# Mutating a helical minibinder against a tRNA methyltransferase

The starting design is a 90-residue minibinder that lays two helices and their connecting loop against a putative tRNA (cytidine(34)-2'-O)-methyltransferase.

Target: MPLNIVLVEPEIPQNTGNIIRTCAVTGAKLHLVRPLGFVMNDKYLKRAGLDYWDMVDINYYDSFEELKVRFPGSSYHFATTKCQNRHSDVKYKDECFIVFGKETKGLPKELLEQNADECIRVPMLKDSKARSLNLSNSVAIVVYEALRQLGYPGLE

Starting binder: NPLLERLEARYDRLVAELQAVYQEAREKQEAARAEREALEARGENPERVPLVDPALNALMRMLETRLMITEKEIRRAERAIEAEEEGQNQ

Backbone model:
């Protein structure tokens, strides 16, 4: 029943830590595509007081293509600021994969071009001088829209 | 505790080594993407430049596995020390 969150080449450990918390409270699985910008080292995270680490199923991949091979026929949604469909305009299926890119550049160009029909966007003000939305915030927004559509299974 | 000290030193070396390999992989991938963009601009096939270095990925997986194993050994040693301390308090 769980949603699947994919982070492609994440750069900032605090964002991934916040996303782990979102996964822990929602039951979502986390998938990380190498290379990472940081080491997921439990010793230093324990000293920072992060208790959610052990509660989340975290999986690693050498490429997004490897992930697709492991989950053939799955439903995928790719988060970008460069597409027409809003995150709320699409239908989320049970166990679907929601794919997010690195903090500085988003998803790789080749991945977006190969999957243009499956891209989603969190709406933001036009022509704003504000930076793009924080990765962990974007994840939370899209995950909870997917959960809303699915009826918050197992959640109170 | 000499065992725990050796395990923690090994853990720190593995973290540093994995950090270096991640950085090398990121640098190679950025270079490959830049080269692909140049090929596209010339109308050439960008896929002749691979984005993934299998040797670096294998090394990342090996170091990640060794780090996980070392972490488990550290947890086991810590629990053994705790059990000794509780037995001494009885």
């Amino acid at each position: 029943m769980p949603l699947n969150i994919v982070l492609v080449e994440p750069e900032i450990p605090q964002n991934t830590g916040n996303i782990i918390r979102t996964c822990a409270v929602t039951g979502a699985k986390l998938h990380l595509v190498r290379p990472l910008g940081f080491v997921m080292n439990d010793k230093y995270l324990k000293r920072a007081g992060l208790d959610y680490w052990d509660m989340v199923d975290i999986n690693y991949y050498d490429s997004f293509e490897e992930l697709k091979v492991r989950f053939p026929g799955s439903s995928y949604h790719f988060a970008t600021t460069k597409c027409q469909n809003r995150h709320s305009d699409v239908k989320y299926k049970d166990e679907c994969f929601i794919v997010f890119g690195k903090e500085t550049k988003g998803l790789p160009k080749e991945l977006l071009e190969q999957n243009a029909d499956e891209c989603i966007r969190v709406p933001m003000l036009k022509d704003s001088k504000a930076r793009s939305l924080n990765l962990s915030n974007s994840v939370a927004i899209v995950v909870y829209e997917a959960l809303r559509q699915l009826g918050y299974p197992g959640l109170e | 505790n000499p065992l725990l000290e050796r395990l923690e030193a090994r853990y720190d070396r593995l973290v540093a080594e994995l950090q270096a390999v991640y950085q090398e992989a990121r640098e190679k991938q950025e270079a490959a993407r830049a080269e692909r963009e140049a090929l596209e601009a010339r109308g050439e096939n960008p896929e002749r430049v691979p984005l993934v270095d299998p040797a670096l990925n294998a090394l990342m997986r090996m170091l990640e596995t060794r780090l996980m194993i070392t972490e488990k050994e550290i947890r086991r040693a810590e629990r053994a020390i705790e059990a000794e301390e509780e037995g001494q308090n009885q």

Helix 1 follows the target loop from Pro35 to Val39 and reaches target Glu9 and Glu110. Helix 2 crosses target Arg34 and Asp62 and continues toward target Asp42. All structures and binding effects here are computed, not measured.

Each mutant is compared with its parent, the best design so far. Residues belong to the binder unless assigned to the target.

## p.Asn57Thr

Asn57, in helix 2, rests against target Asp62. Carrying p.Asn57Thr, the binder forms a weaker predicted interaction than the parent. Threonine keeps that contact, but Met60 leaves target Arg34, so the branched side chain may disturb nearby packing.

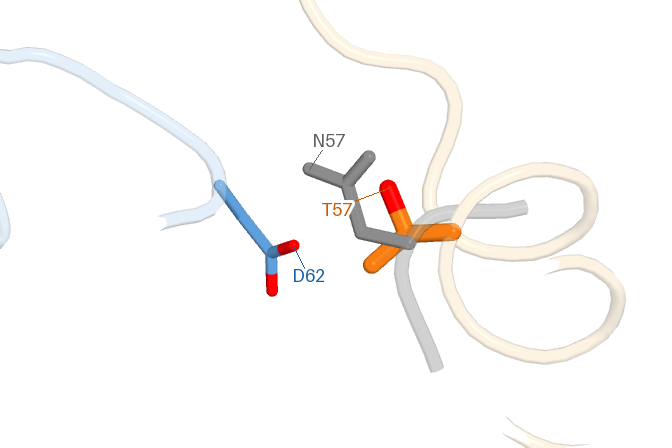
p.Asn57Thr beside target Asp62, with the old side chain gray, the new one orange and the target's residues blue. In every panel, a dashed line is a polar contact in that particular model; the text goes by what most predictions agree on, which may be fewer bonds.

## p.Leu67Ser

Leu67, in helix 2, grazes target Val39. With serine in its place, predicted affinity falls sharply. Ser67 has no stable contact, and Leu51 and Met60 lose theirs. Leucine may support the helices more than it grips the target.

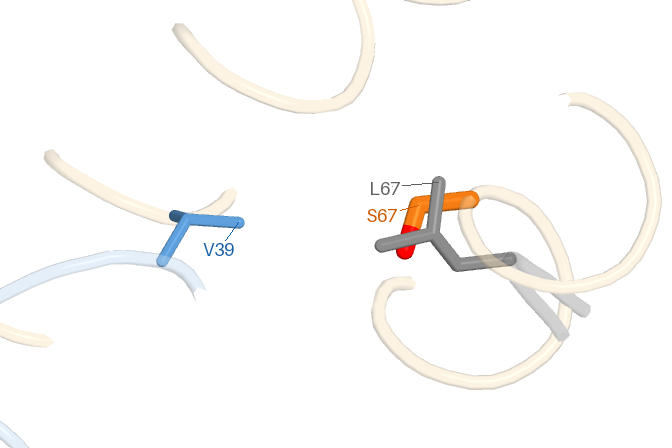
p.Leu67Ser near target Val39.

## p.Arg33Thr/p.Leu67Phe

Arg33, in helix 1, forms salt bridges with target Glu9 and Glu110 and leans on target Pro108; Leu67 skims target Val39. Due to these mutations, the modelled interaction is severely undermined. No reliable binding pose emerges. Lost charge pairing or the bulkier ring could be responsible.

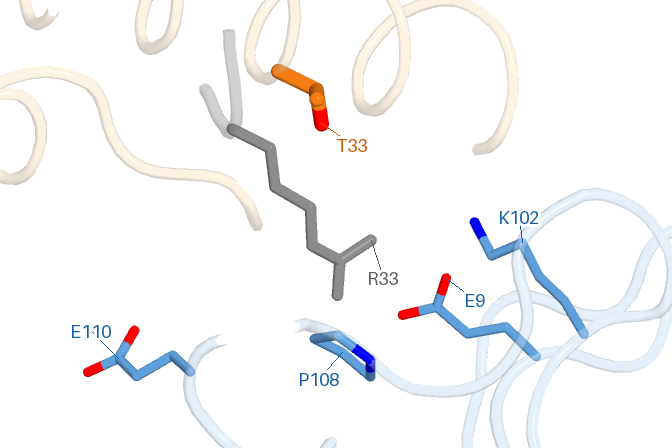
p.Arg33Thr among target Glu9, Lys102, Pro108 and Glu110.

## p.Arg61Tyr

Arg61, in helix 2, lies against target Arg34 and pairs with target Asp62. Carrying tyrosine here, the binder is predicted to bind far more weakly. It cannot be placed with confidence, plausibly because a neutral ring cannot replace the salt bridge.

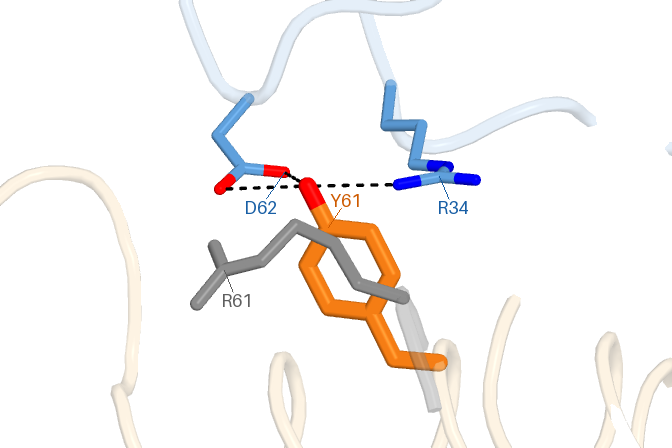
p.Arg61Tyr beside target Arg34 and Asp62.

## p.Arg61Val

The same arginine, spanning target Arg34 and Asp62, becomes a short hydrophobic residue. When valine goes in, predicted affinity falls. Val61 hardly reaches target Arg34, and a new hydrogen bond from Asn57 to target Asp62 apparently cannot repay the lost salt bridge.

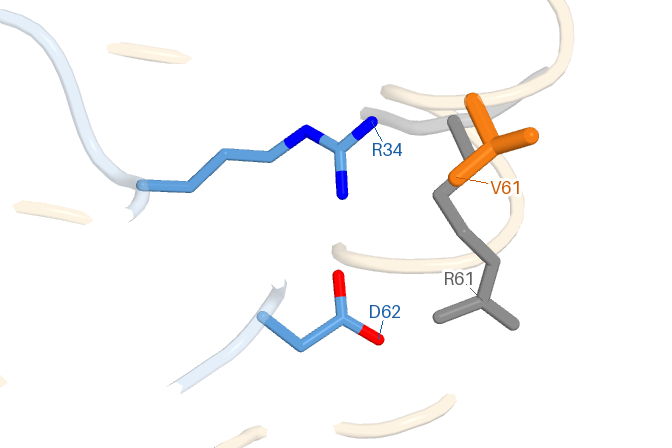
p.Arg61Val beside target Arg34 and Asp62.

## p.Arg26Phe

Arg26, in helix 1, lies along target Pro35 and Gly37. Due to p.Arg26Phe, the computed interaction is badly undermined. The pose becomes uncertain; a rigid ring may fit this loop less well than a flexible, charged chain.

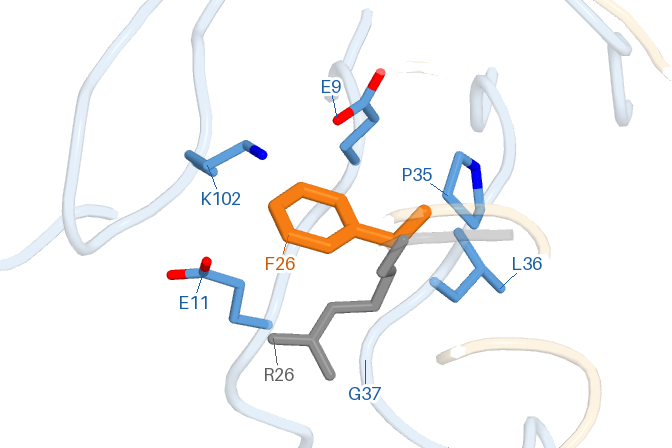
p.Arg26Phe with target Glu9, Glu11, Pro35, Leu36, Gly37 and Lys102.

## p.Glu37Asp/p.Glu71Gln

Glu37, in helix 1, brushes target Lys109. Glu71, in helix 2, pairs with target Lys46 but presses against the like-charged target Asp42. Carrying both mutations, the binder forms a stronger predicted interaction and becomes the parent.

Gln71 hydrogen-bonds to target Asp42 and contacts target Trp53. Asp37 only brushes target Lys109, which gains a salt bridge with Glu40. Relief of repulsion at position 71 is a plausible reason, though neither mutation is tested alone.

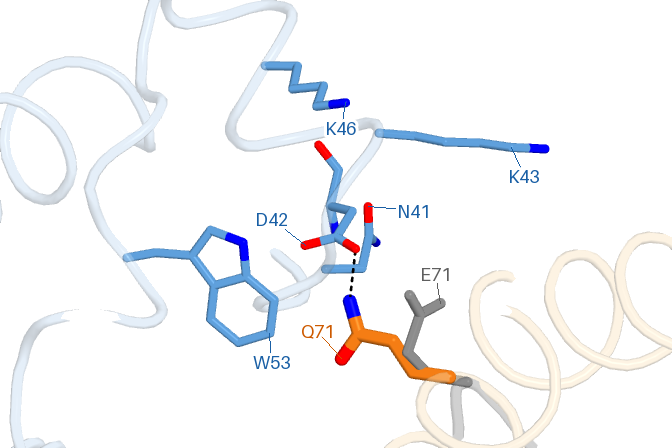
p.Glu71Gln among target Asn41, Asp42, Lys43, Lys46 and Trp53.

## p.Ala20Arg/p.Arg26Met

Ala20, in helix 1, has no lasting target contact. In this parent, Arg26 pairs with target Glu11 while covering target Pro35 and Gly37. When both mutations go in, predicted affinity drops steeply. Arg20 finds no partner, and Met26 keeps the packing but loses the salt bridge. Together with the phenylalanine result, this suggests that charge matters at position 26, although Arg20 may contribute.

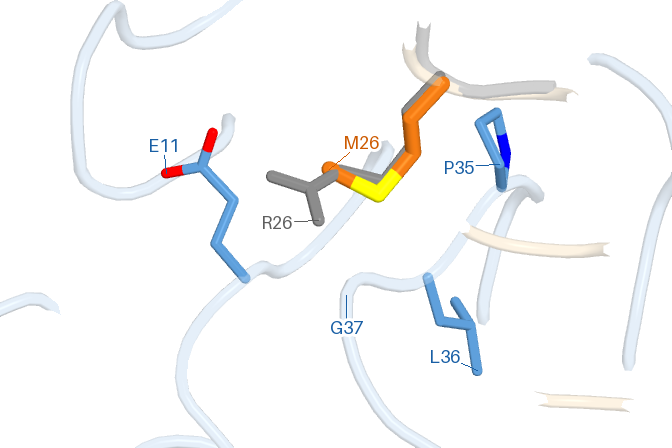
p.Arg26Met with target Glu11, Pro35, Leu36 and Gly37.

## p.Val52Gln

Val52, in the connecting loop, lightly touches target Asp62 and Ser63. Due to p.Val52Gln, the modelled interaction is reinforced, and the mutation is carried forward. Gln52 stays just as peripheral, while Asp12 and Arg75 lose salt bridges to target Lys43 and Asp42, respectively. The contacts do not explain the gain.

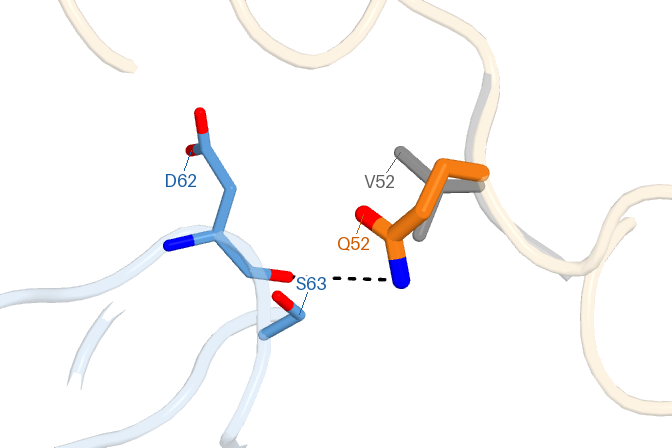
p.Val52Gln near target Asp62 and Ser63.

## p.Gln19Thr/p.Ala25Trp

In helix 1, Gln19 hydrogen-bonds to the backbone of target Gly37 and touches target Val39, while Ala25 sits on target Pro35. Carrying this pair, the binder forms a much weaker predicted interaction. Thr19 loses the hydrogen bond. Trp25 spreads onto target Arg34 and Asp62, and Arg61 and Glu64 no longer lie against that arginine, suggesting crowding.

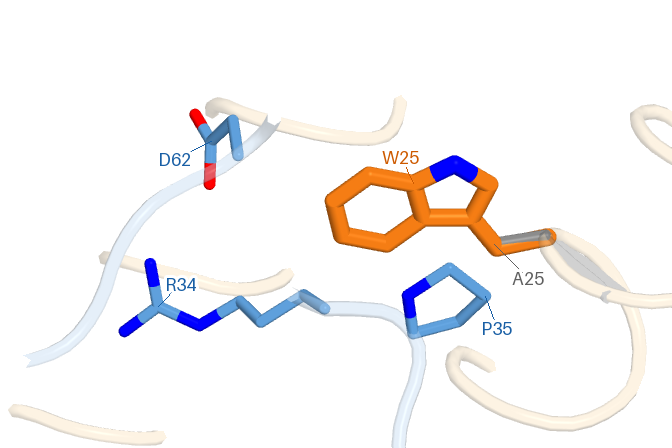
p.Ala25Trp with target Arg34, Pro35 and Asp62.

## p.Tyr22Glu

Tyr22, in helix 1, nestles against target Leu36, Phe38 and Val39. When glutamate replaces it, predicted affinity plunges. No dependable pose remains, probably because a carboxylate suits this hydrophobic patch poorly.

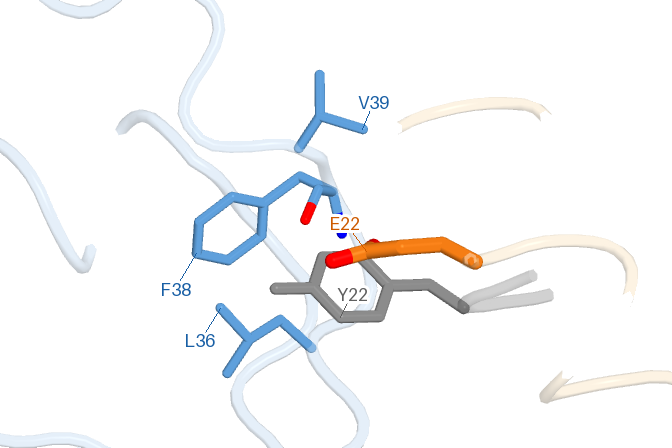
p.Tyr22Glu with target Leu36, Phe38 and Val39.

## p.Asp37Pro/p.Arg61Ala

In the current parent, Asp37 pairs with target Lys109, and Arg61 with target Asp62. Due to these mutations, the computed interaction is greatly undermined. Both salt bridges vanish, and Arg33 and Glu40 also lose contacts. Proline may distort helix 1, but its effect cannot be separated from that of removing the arginine.

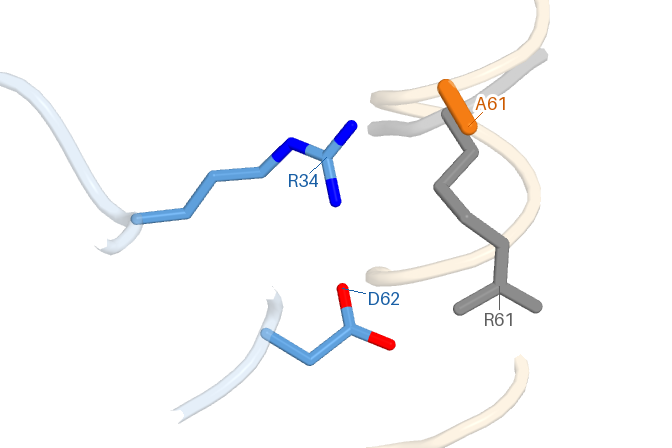
p.Arg61Ala beside target Arg34 and Asp62.

## p.Glu30Trp

Glu30, in helix 1, forms a salt bridge with target Lys105. Carrying p.Glu30Trp, the binder roughly matches the parent in predicted binding, and the parent stays. Trp30 only grazes the lysine, while Gln29 gains contact with target Pro35. The salt bridge seems dispensable, or the new packing offsets its loss.

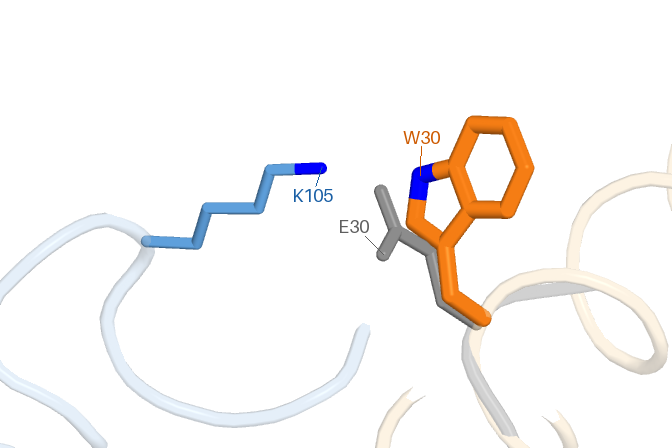
p.Glu30Trp near target Lys105.

## p.Arg33Tyr

Arg33 links target Glu9 and Glu110 and touches target Pro108. When tyrosine goes in, predicted affinity falls. The ring keeps the proline contact but neither salt bridge, suggesting that packing alone is insufficient here.

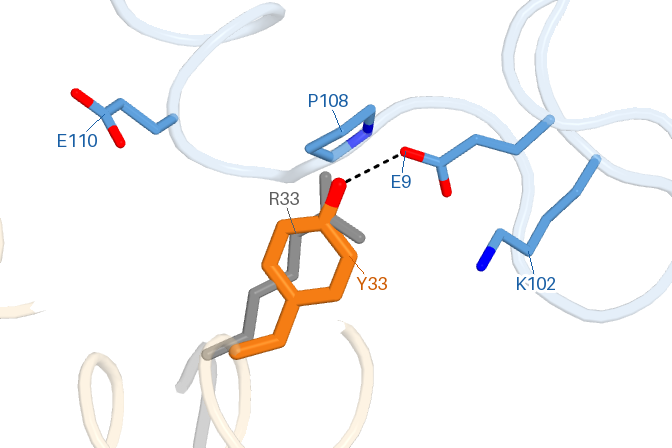
p.Arg33Tyr among target Glu9, Lys102, Pro108 and Glu110.

## p.Arg61Asn

Arg61 pairs with target Asp62 while lying against the like-charged target Arg34. Due to p.Arg61Asn, the modelled interaction is strongly undermined. Asn61 scarcely reaches target Arg34 and makes no salt bridge. Polarity apparently cannot substitute for length and positive charge.

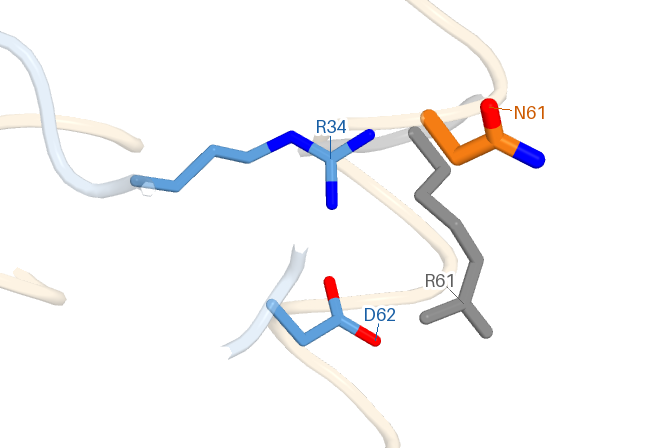
p.Arg61Asn beside target Arg34 and Asp62.

## p.Leu51Asn

Leu51, in the loop, rests on target Glu110. Carrying p.Leu51Asn, the binder is expected to bind about as well as the parent, which is retained. Asn51 makes only glancing contact, and Arg36 replaces Arg33 as the partner of target Glu110, perhaps compensating.

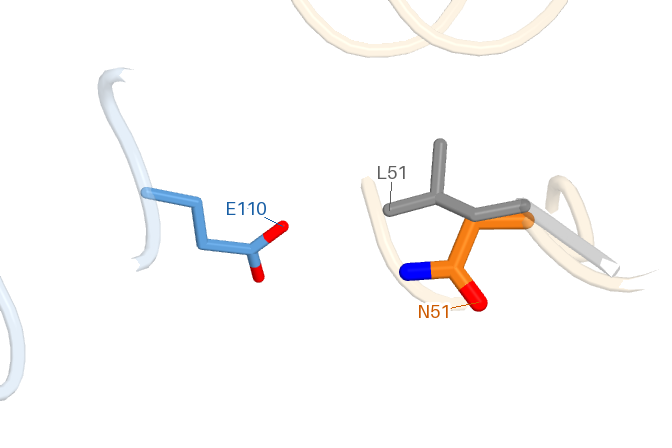
p.Leu51Asn near target Glu110.

## p.Ala25Trp

Ala25, on target Pro35, now changes alone. When tryptophan goes in, predicted affinity falls sharply. Trp25 again contacts target Arg34, Pro35 and Asp62, while Arg61 and Glu64 lose their packing against target Arg34. This mutation is costly even without p.Gln19Thr, probably because its bulk intrudes on the contacts of helix 2.

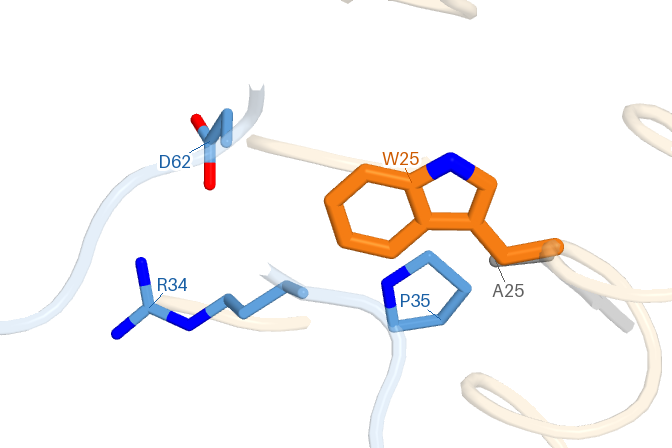
p.Ala25Trp with target Arg34, Pro35 and Asp62.

## p.Gln29Lys

Gln29, in helix 1, hydrogen-bonds to target Glu9. Due to p.Gln29Lys, the predicted interaction is reinforced, and the mutation is kept. Lys29 forms a salt bridge with target Glu9 and lies against target Pro35. Glu30 gains a pairing with target Lys102, despite nearing target Glu9, and Asp12 regains target Lys43. Lysine likely suits this spot by combining a charged tip with a hydrocarbon stem.

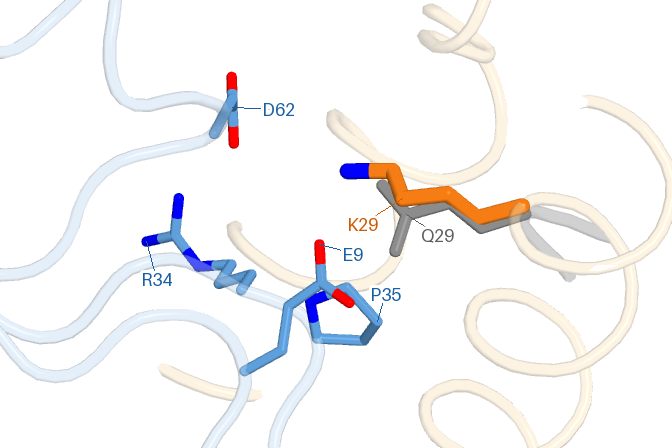
p.Gln29Lys with target Glu9, Arg34, Pro35 and Asp62.

## The resulting design and the target's preferences

The best design carries p.Gln29Lys/p.Glu37Asp/p.Val52Gln/p.Glu71Gln. It ranks far above the start in predicted binding, and its interface is modelled with confidence.

Final binder: NPLLERLEARYDRLVAELQAVYQEAREKKEAARAERDALEARGENPERVPLQDPALNALMRMLETRLMITQKEIRRAERAIEAEEEGQNQ

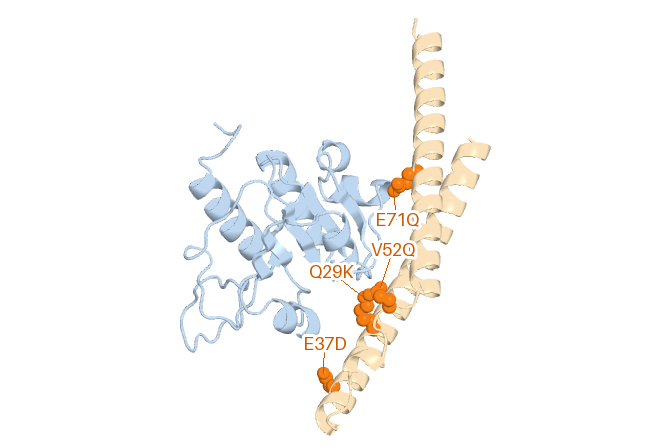
The whole final complex, with the target pale blue, the binder pale orange and side chains that differ from the start as orange spheres.

The predictions favor a hydrophobic center on helix 1: aromatic Tyr22 against target Leu36, Phe38 and Val39, and small Ala25 over target Pro35. Val15, Leu18 and Gln19 also cover target Val39.

Around this center, they favor long, positive side chains facing the target's acids: Arg26 at target Glu11, Lys29 at target Glu9, Arg33 between target Glu9 and Glu110, and Arg61 at target Asp62. Every replacement tried at position 61 lowers predicted affinity. Asn57 and Leu67 appear worth keeping, and Gln52 is favored for unclear reasons. Asp37 and neutral Gln71 are favored as a pair, although Gln71 is not among the final design's steady contacts. Positions 30 and 51 tolerate the changes tried.

The predictions argue against bulk at position 25, an acid at 22, serine at 67, and neutral replacements for the arginines at 26, 33 and 61.